Editing an antibody Fv against a phage protein

The target is a phage protein: MKKVIVFFNSESAVVVSVMKSITTIIREYPNGEKAHLQIMSAGFPSLTGDHKIVHVASDRDVTSEEIIAAASKLFK

The starting binder is an antibody Fv, heavy and light: VH: EVQLQESGPSLVKPSQTLSLTCSVTGDSITNDFWNWIRKFPGNKLEYMGYIGSSGRAIYNPSLKSRISITRDTSKNQYYLQLNSVTTEDTATYYCAREDEYSGMDYWGQGTTLTVSS VL: DVLMTQTPLSLPVSLGDQASISCRSSQSYKNKFFPPRYEWYLQKPGQSPKLLIYKEEPYESGVPDRFSGSGSGTDFTLKISRVEAEDLGVYYCFQEQRPRLTFGAGTKLELK

Predicted starting complex, target first:
């Protein structure tokens, strides 16, 4: 299993757990249309001094700062 | 596990409305995406549309003026209506589930519907 | 309208052959957040279609690894490394690009 931070529809980020082999998460907009969010991996060494791999799926550009903030809030 | 089964009439007259039911067990239709697909004589498949967890339906634009997909969450069923049918709507109709992670992984057996006077 | 061109329409093979089936979309949508999704389905006589490939990978549940998908943009290929009798039937590509969802015309994989 891997944890993925999901940024979708300008809502607050949430975390989902998926099998490691999953590469895409499908979400539904309020109008019924689907979004096929590709899971991406990023390394963030700065918060703890350790390399931390974070999985992200997003319907928009997200900054490193947003990802770090979401990870700090949701992974505690 | 997840099972889907189509039901409805096997014969409809031209100009009438085709109505089919998909009964679902093993999953709640308040989750995931619930599709209708049909196969014409000659083995051509046509994607018709889906209803998602929000209860809103999305249709193939080629059908948008004639099609309606609805659901009843208390019965765990979803429905296809196709108005103003012609003999060209004669097909085998399938319902199919699509979860958040994969394509259409569970299908019903299909039900053949003939449009004939 | 999106036109899906699937080739060949009929593919006669001997068991053990390598098989290749191509699918081409008439439209390409570049969107890094909503890339085109494609899938491959197999329908055997008397059965419902079965999902083989989701995106470019075999669907994990019971799909043999002799099946592989590849391609991007408008061109997609399904390959079978060694055809077995259980692989015979009609193969359909399926592409979802907003707002269109389209099947290819099908390829009948059959014995010579």
């Amino acid at each position: 299993m891997k944890k993925v931070i999901v940024f979708f529809n300008s809502e607050s980020a949430v975390v989902v757990s998926v099998m490691k082999s999953i590469t895409t998460i499908i979400r539904e907009y309020p109008n019924g249309e689907k979004a096929h969010l590709q899971i991406m991996s990023a390394g963030f060494p700065s918060l703890t001094g350790d390399h931390k791999i974070v999985h992200v799926a997003s319907d928009r550009d997200v900054t490193s700062e947003e990802i770090i903030a979401a990870a700090s809030k949701l992974f505690k | 596990e997840v099972q889907l089964q189509e039901s409805g009439p096997s014969l409809v007259k031209p100009s009438q409305t085709l109505s089919l039911t998909c009964s679902v067990t093993g999953d709640s239709i308040t989750n995931d995406f619930w599709n209708w697909i049909r196969k014409f004589p000659g083995n051509k498949l046509e994607y018709m549309g889906y209803i998602g967890s929000s209860g809103r339906a999305i249709y193939n634009p080629s059908l948008k003026s004639r099609i309606s997909i609805t659901r009843d969450t208390s019965k765990n069923q979803y429905y296809l209506q196709l108005n103003s049918v012609t003999t060209e709507d004669t097909a085998t109709y399938y319902c199919a589930r699509e979860d958040e992670y994969s394509g259409m992984d569970y299908w019903g057996q299909g039900t053949t519907l003939t449009v004939s006077s | 309208d999106v036109l899906m061109t699937q080739t060949p329409l009929s593919l006669p093979v001997s068991l053990g052959d390598q098989a290749s089936i191509s699918c081409r979309s008439s439209q390409s949508y570049k969107n890094k957040f909503f890339p085109p999704r494609y899938e491959w389905y197999l329908q055997k006589p008397g059965q419902s279609p079965k999902l083989l490939i989701y995106k470019e990978e075999p669907y994990e549940s019971g799909v043999p690894d002799r099946f592989s998908g590849s391609g991007s943009g408008t061109d997609f290929t399904l390959k079978i490394s060694r055809v077995e009798a259980e692989d015979l039937g009609v193969y359909y590509c399926f592409q979802e690009q907003r707002p269109r969802l389209t099947f290819g015309a099908g390829t009948k994989l059959e014995l010579k």

The site centres on the target's strands from Thr24 to Gln38, with the turn at Pro30 and Asn31, nearby Val18 and Ile22, and the Asp59 to Asp61 loop. Binder residues are marked heavy or light and numbered sequentially along each chain; unmarked residues are the target's. All structures and binding effects here are computed, not measured, and may be mistaken. Each variant is made from the best design so far, called the template.

1. Should the variant with heavy p.Tyr101Phe, heavy p.Ser102Met and light p.Arg37Tyr be considered a downgrade? No, it is predicted to be a lateral move, and the template stays. Heavy Phe101 covers Val18, Ile22 and Ile25 as the tyrosine does, suggesting that the hydroxyl is dispensable. Heavy 102 only grazes Ile26 either way. Light Tyr37 removes a positive charge near Lys34 and hydrogen-bonds to His36, yet the combination brings no net gain.

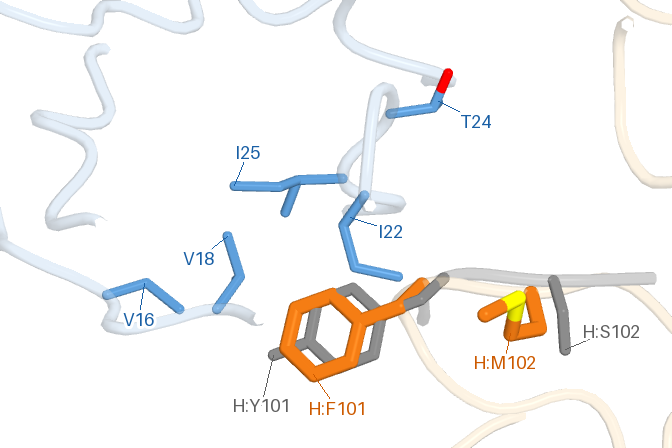
Heavy p.Tyr101Phe and p.Ser102Met near Val18, Ile22 and Ile25, with old side chains gray, new ones orange and target residues blue. The close-ups each come from a single predicted structure, whose polar contacts are dashed; only those that persist from model to model count as bonds in the text.

2. Could you say whether heavy p.Tyr50Asp, heavy p.Ser54Tyr and light p.Arg37Trp together favour binding? No, they are predicted to be unfavourable and are dropped. In the template, heavy Tyr50 lies against Lys34 and hydrogen-bonds to the backbone of Gly32 and Lys34, heavy Ser54 bonds to Glu28, and light Arg37 rests on His36. The variant has no reliable pose, so its contacts are unknown, though a short aspartate would plausibly miss the tyrosine's partners.

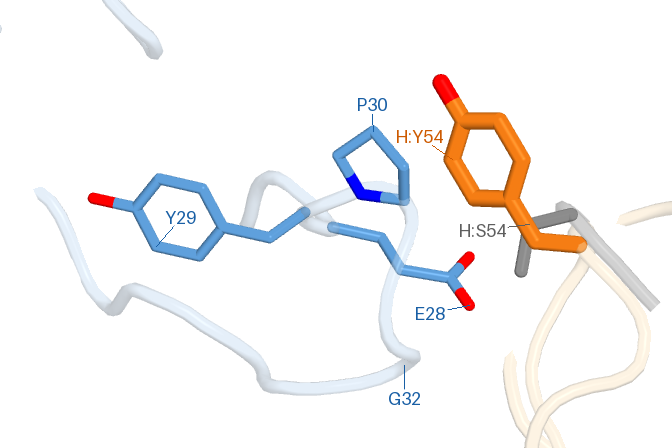
Heavy p.Ser54Tyr beside Glu28, Tyr29, Pro30 and Gly32.

3. Imagine a binder that differs from the template only by heavy p.Tyr50Leu and heavy p.Tyr101Leu. How would its affinity compare? Its predicted affinity is far lower, so neither edit is kept. No trustworthy pose emerges. Leucine cannot make heavy Tyr50's side-chain hydrogen bonds, and it offers less surface than heavy Tyr101 to the hydrophobic patch around Val18. Either loss could contribute.

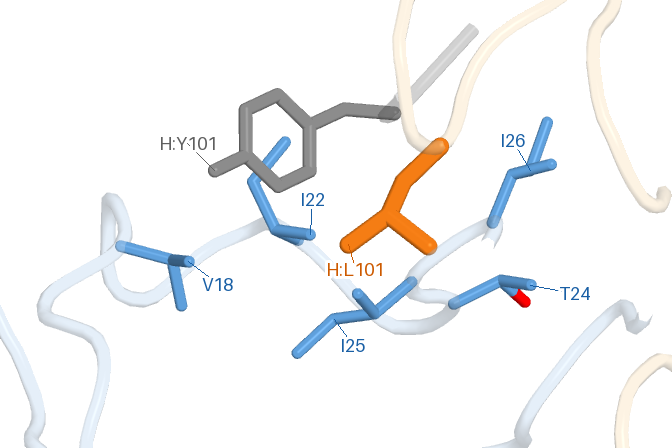
Heavy p.Tyr101Leu, laid onto the template's pose, near Val18, Ile22 and Ile25.

4. How does the variant with light p.Phe33His and light p.Phe34Asn bind compared with the template? It is modelled to bind more tightly and becomes the template. Light His33 keeps the phenylalanine's packing on Asp59, Arg60 and Asp61 and adds hydrogen bonds to Asp61, including its backbone. Light Asn34 gives up Tyr29 and Asp59, stays against Ala35 and bonds to the backbone of His36. This polar surface seems to welcome hydrogen-bonding side chains, although the two edits' shares cannot be separated.

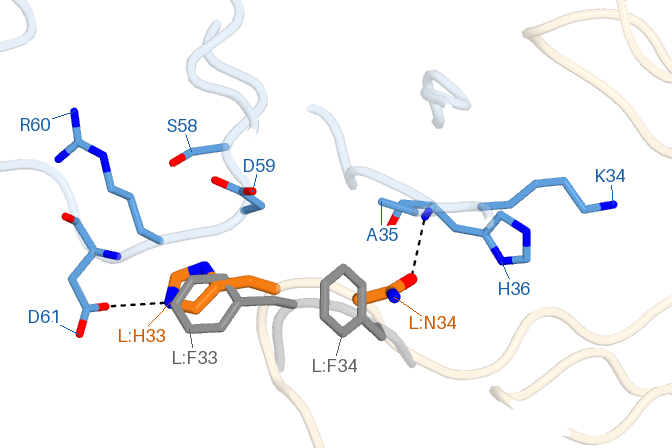
Light p.Phe33His and p.Phe34Asn by Ala35, His36 and the Asp59 to Asp61 loop.

5. What is the expected affinity change for heavy p.Arg56Lys with heavy p.Tyr101Leu? A decrease, so the template stands. Heavy Lys56 touches Asn31 just as the arginine does. Heavy Tyr101 reaches Val18 and Ile22 in this template, but the leucine reaches only Val18, and light Lys55 also loses its hydrogen bond to Thr24. Poorer coverage of the hydrophobic patch is a likely contributor.

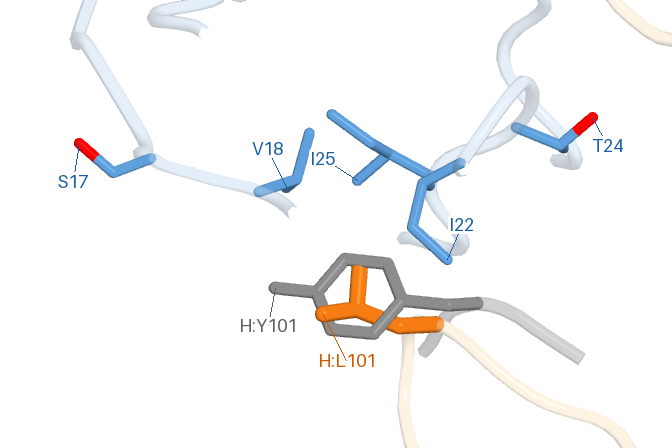
Heavy p.Tyr101Leu near Val18, Ile22 and Ile25.

6. Would heavy p.Tyr101Gly with light p.Asn34Asp count as a downgrade? Yes, a large predicted downgrade, and both edits are discarded. The variant cannot be placed with confidence. Glycine removes the whole side chain that covers Val18 and Ile22. Aspartate lacks the amide donor that light Asn34 may use at the backbone of His36, and could bring negative charge close to Asp59.

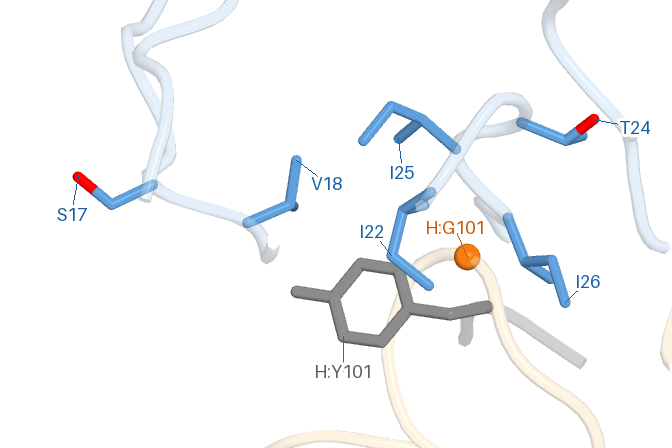
Heavy p.Tyr101Gly by Val18, Ile22, Ile25 and Ile26.

7. Is light p.Arg37Ile a favourable change for binding? Yes, it is predicted to be strongly favourable and is carried forward. The arginine packs on His36 but puts its positive charge near Lys34. Isoleucine keeps the packing without the repulsion, while light Pro35 gains contact with Gln38 and light Lys55 bonds to Thr23. Tyrosine and tryptophan also remove the charge, yet show no gain alongside other edits, so compact shape may matter too.

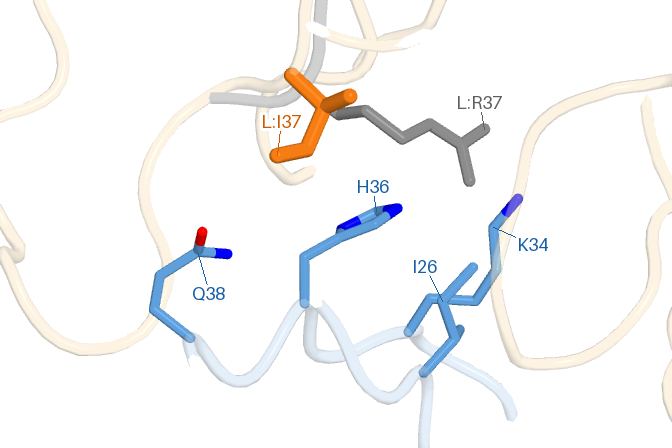
Light p.Arg37Ile near Ile26, Lys34, His36 and Gln38.

8. Suppose the template acquires heavy p.Ser54Arg, heavy p.Glu100Asp and heavy p.Ser102Thr. How would affinity compare? The computed affinity is roughly unchanged, and the edits are not adopted. Heavy Arg54 trades the serine's bond to the Glu28 side chain for bonds to the backbone of Glu28 and Tyr29, and packs along Glu28 to Pro30. Heavy Asp100 preserves both the backbone pairing with Ile26 and the salt bridge to Arg27, while heavy Thr102 still only brushes Ile26. Extra contacts need not mean a better design.

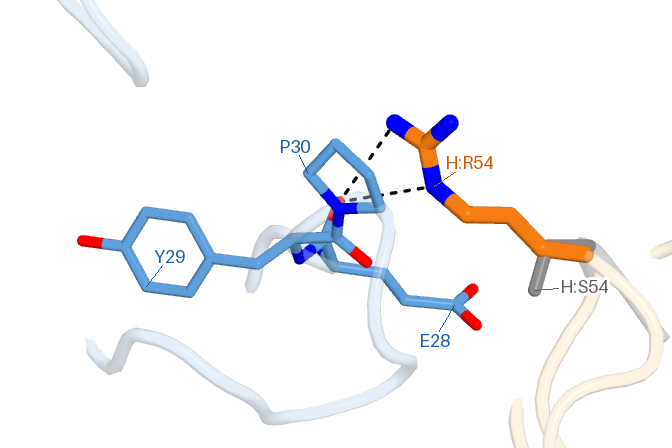
Heavy p.Ser54Arg alongside Glu28, Tyr29 and Pro30.

9. How does the variant carrying heavy p.Phe33Gln and light p.His33Asn bind? It is predicted to bind far more weakly than the template and is set aside. Its pose is uncertain. Heavy Phe33 lies across Ile26, Glu28 and Lys34, and light His33 lies against the Asp59 to Asp61 loop. Both edits replace a ring with an amide, probably sacrificing broad packing, but either could dominate the loss.

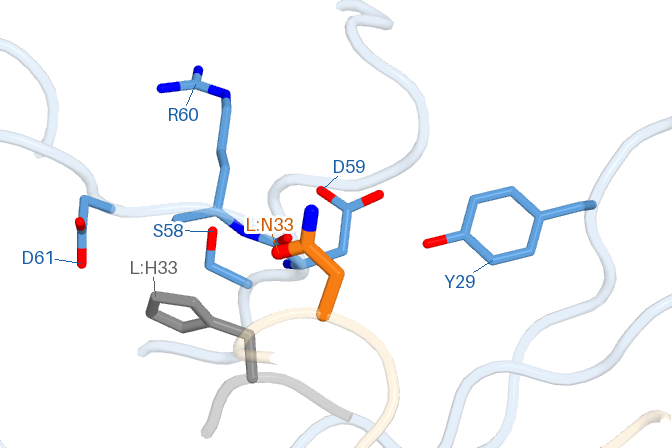
Light p.His33Asn, laid onto the template's pose, near Asp59, Arg60 and Asp61.

10. What affinity change is expected from heavy p.Tyr101Lys? A large decrease, so the tyrosine stays. Where its ring covers Val18, Ile22 and Ile25, lysine hardly reaches Ile22, and light Pro35 loses Gln38 as well. This lone edit shows that the position matters. Together with the phenylalanine, leucine and glycine variants, it suggests that the patch needs a broad aromatic surface.

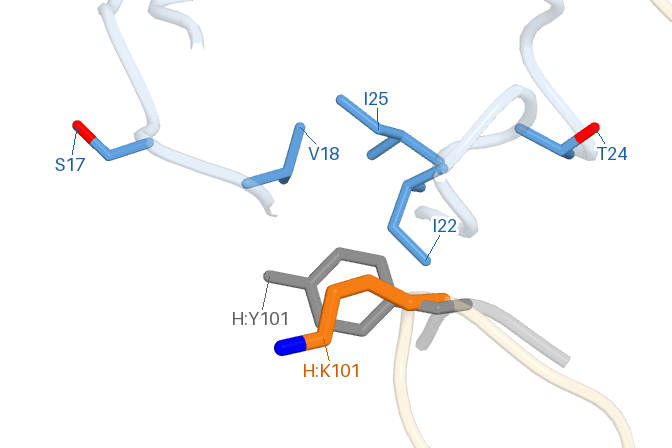
Heavy p.Tyr101Lys near Val18, Ile22 and Ile25.

11. Should light p.Glu96Arg be regarded as a downgrade? Yes, the predicted downgrade is large, and the edit is rejected. Light Glu96 forms a salt bridge with Lys34 and both packs on and hydrogen-bonds to His36. The variant yields no dependable pose, but reversing the charge presumably turns attraction to Lys34 into repulsion.

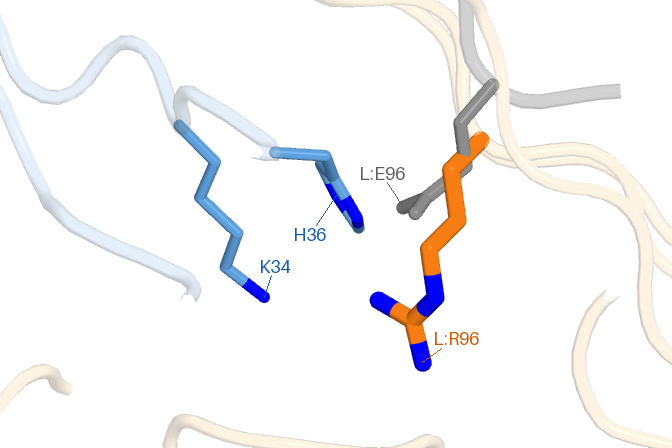
Light p.Glu96Arg near Lys34 and His36.

12. Are heavy p.Glu100Tyr and light p.Glu96Asp together favourable? Yes, they are predicted to be, and both enter the template. Heavy Tyr100 loses the salt bridge to Arg27 but keeps the backbone pairing with Ile26. Light Asp96 retains the salt bridge to Lys34 and the packing on His36, without the hydrogen bond. These contacts do not explain the gain, though they suggest that the bridge to Arg27 is expendable.

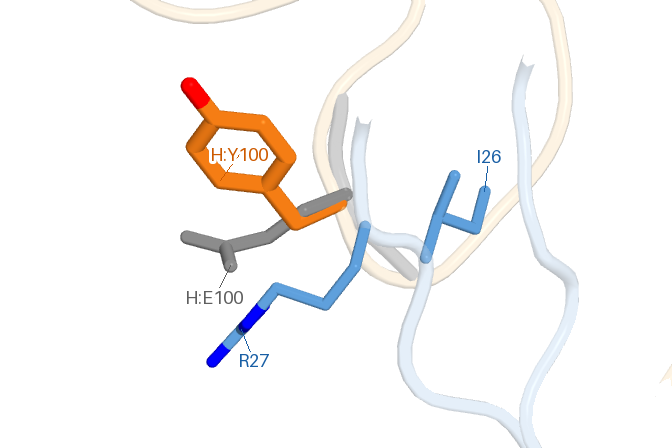
Heavy p.Glu100Tyr beside Ile26 and Arg27.

13. Picture the template with heavy p.Glu98Gln, light p.Pro99Ser and light p.Leu101Gln. How would its affinity compare? Modelled affinity is higher, and this variant becomes the template. Heavy Gln98 replaces a salt bridge to Lys34 with a hydrogen bond. Light Ser99 touches Glu33, where the proline has no steady contact, and light 101 remains marginal to Lys34. Light Arg98 gains packing on Tyr29 and a backbone pairing with Lys34, while heavy Tyr50 loses its bond to that backbone. Removing the proline may let the light CDR3 settle closer, but no edit is tested alone.

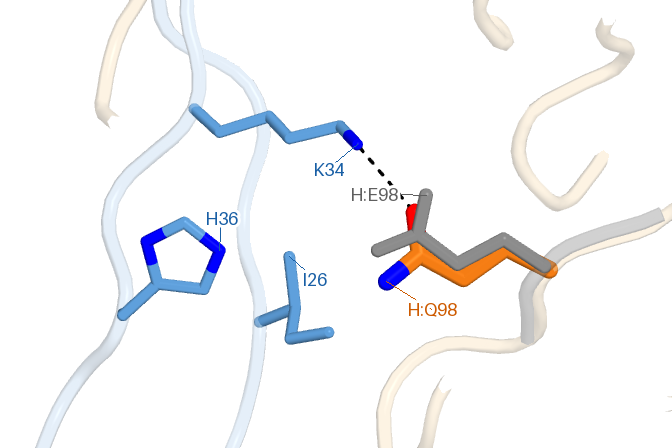
Heavy p.Glu98Gln near Ile26, Lys34 and His36.

14. How does the variant with heavy p.Phe33Asp and heavy p.Arg56Phe bind? It is computed to bind far more weakly, leaving the template in place. No convincing pose is found. Aspartate removes the ring lying on Ile26, Glu28 and Lys34 and may repel Glu28. Phenylalanine cannot supply heavy Arg56's hydrogen bond to the backbone of Pro30. As in variant 9, losing heavy Phe33 is a suspect, though not a proven cause.

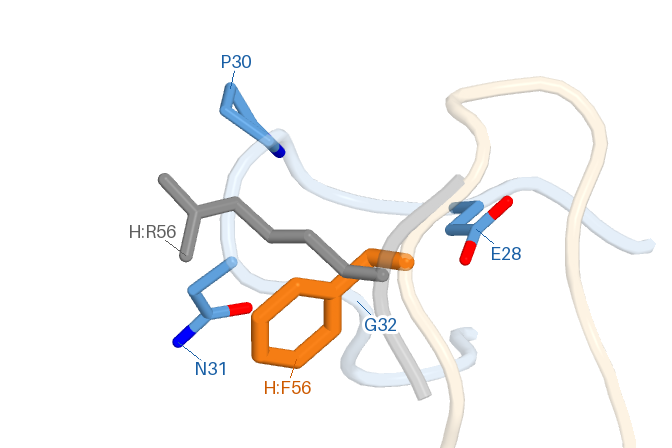
Heavy p.Arg56Phe near Glu28, Pro30, Asn31 and Gly32.

15. What is the expected affinity change for light p.Pro35Gln with light p.Ser99Thr? None to speak of, so the template is retained. Light Gln35 gives up the proline's packing on Gln38 and only skims His36, while light Thr99 touches Glu33 as the serine does. Both positions appear to allow some variation.

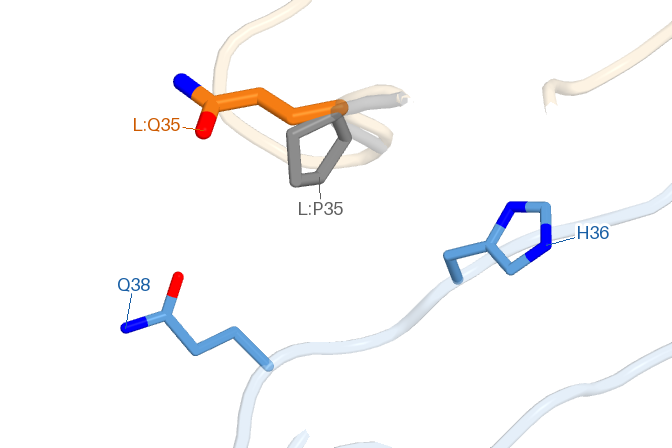
Light p.Pro35Gln near His36 and Gln38.

The best design overall is variant 13: VH: EVQLQESGPSLVKPSQTLSLTCSVTGDSITNDFWNWIRKFPGNKLEYMGYIGSSGRAIYNPSLKSRISITRDTSKNQYYLQLNSVTTEDTATYYCARQDYYSGMDYWGQGTTLTVSS VL: DVLMTQTPLSLPVSLGDQASISCRSSQSYKNKHNPPIYEWYLQKPGQSPKLLIYKEEPYESGVPDRFSGSGSGTDFTLKISRVEAEDLGVYYCFQDQRSRQTFGAGTKLELK

It carries heavy p.Glu98Gln and p.Glu100Tyr, with light p.Phe33His, p.Phe34Asn, p.Arg37Ile, p.Glu96Asp, p.Pro99Ser and p.Leu101Gln. It is predicted to bind far better than the start, with a confidently modelled interface.

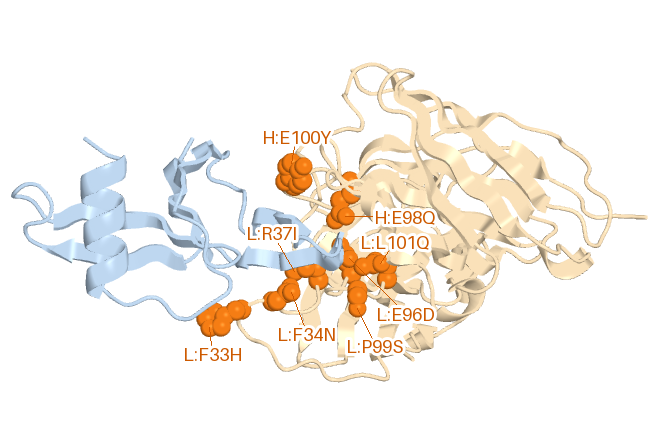
The final complex, with the target pale blue, the binder pale orange and side chains that differ from the start as orange spheres.

The predictions favour an aromatic ring at heavy 101 over Val18, Ile22 and Ile25, an acid at light 96 facing Lys34, and a compact hydrophobic side chain at light 37 against His36. Single edits support the importance of these three positions.

With less certainty, because the edits come in groups, they favour keeping heavy Phe33 and Tyr50 near Lys34, and placing hydrogen-bonding histidine and asparagine at light 33 and 34 for Asp61 and His36. Neutral glutamine can serve at heavy 98, with serine or threonine at light 99. Heavy 100 seems to need its backbone pairing with Ile26 more than a charge. Above all, the predictions argue against positive charge near Lys34 and against small, aliphatic or charged replacements for the ring at heavy 101.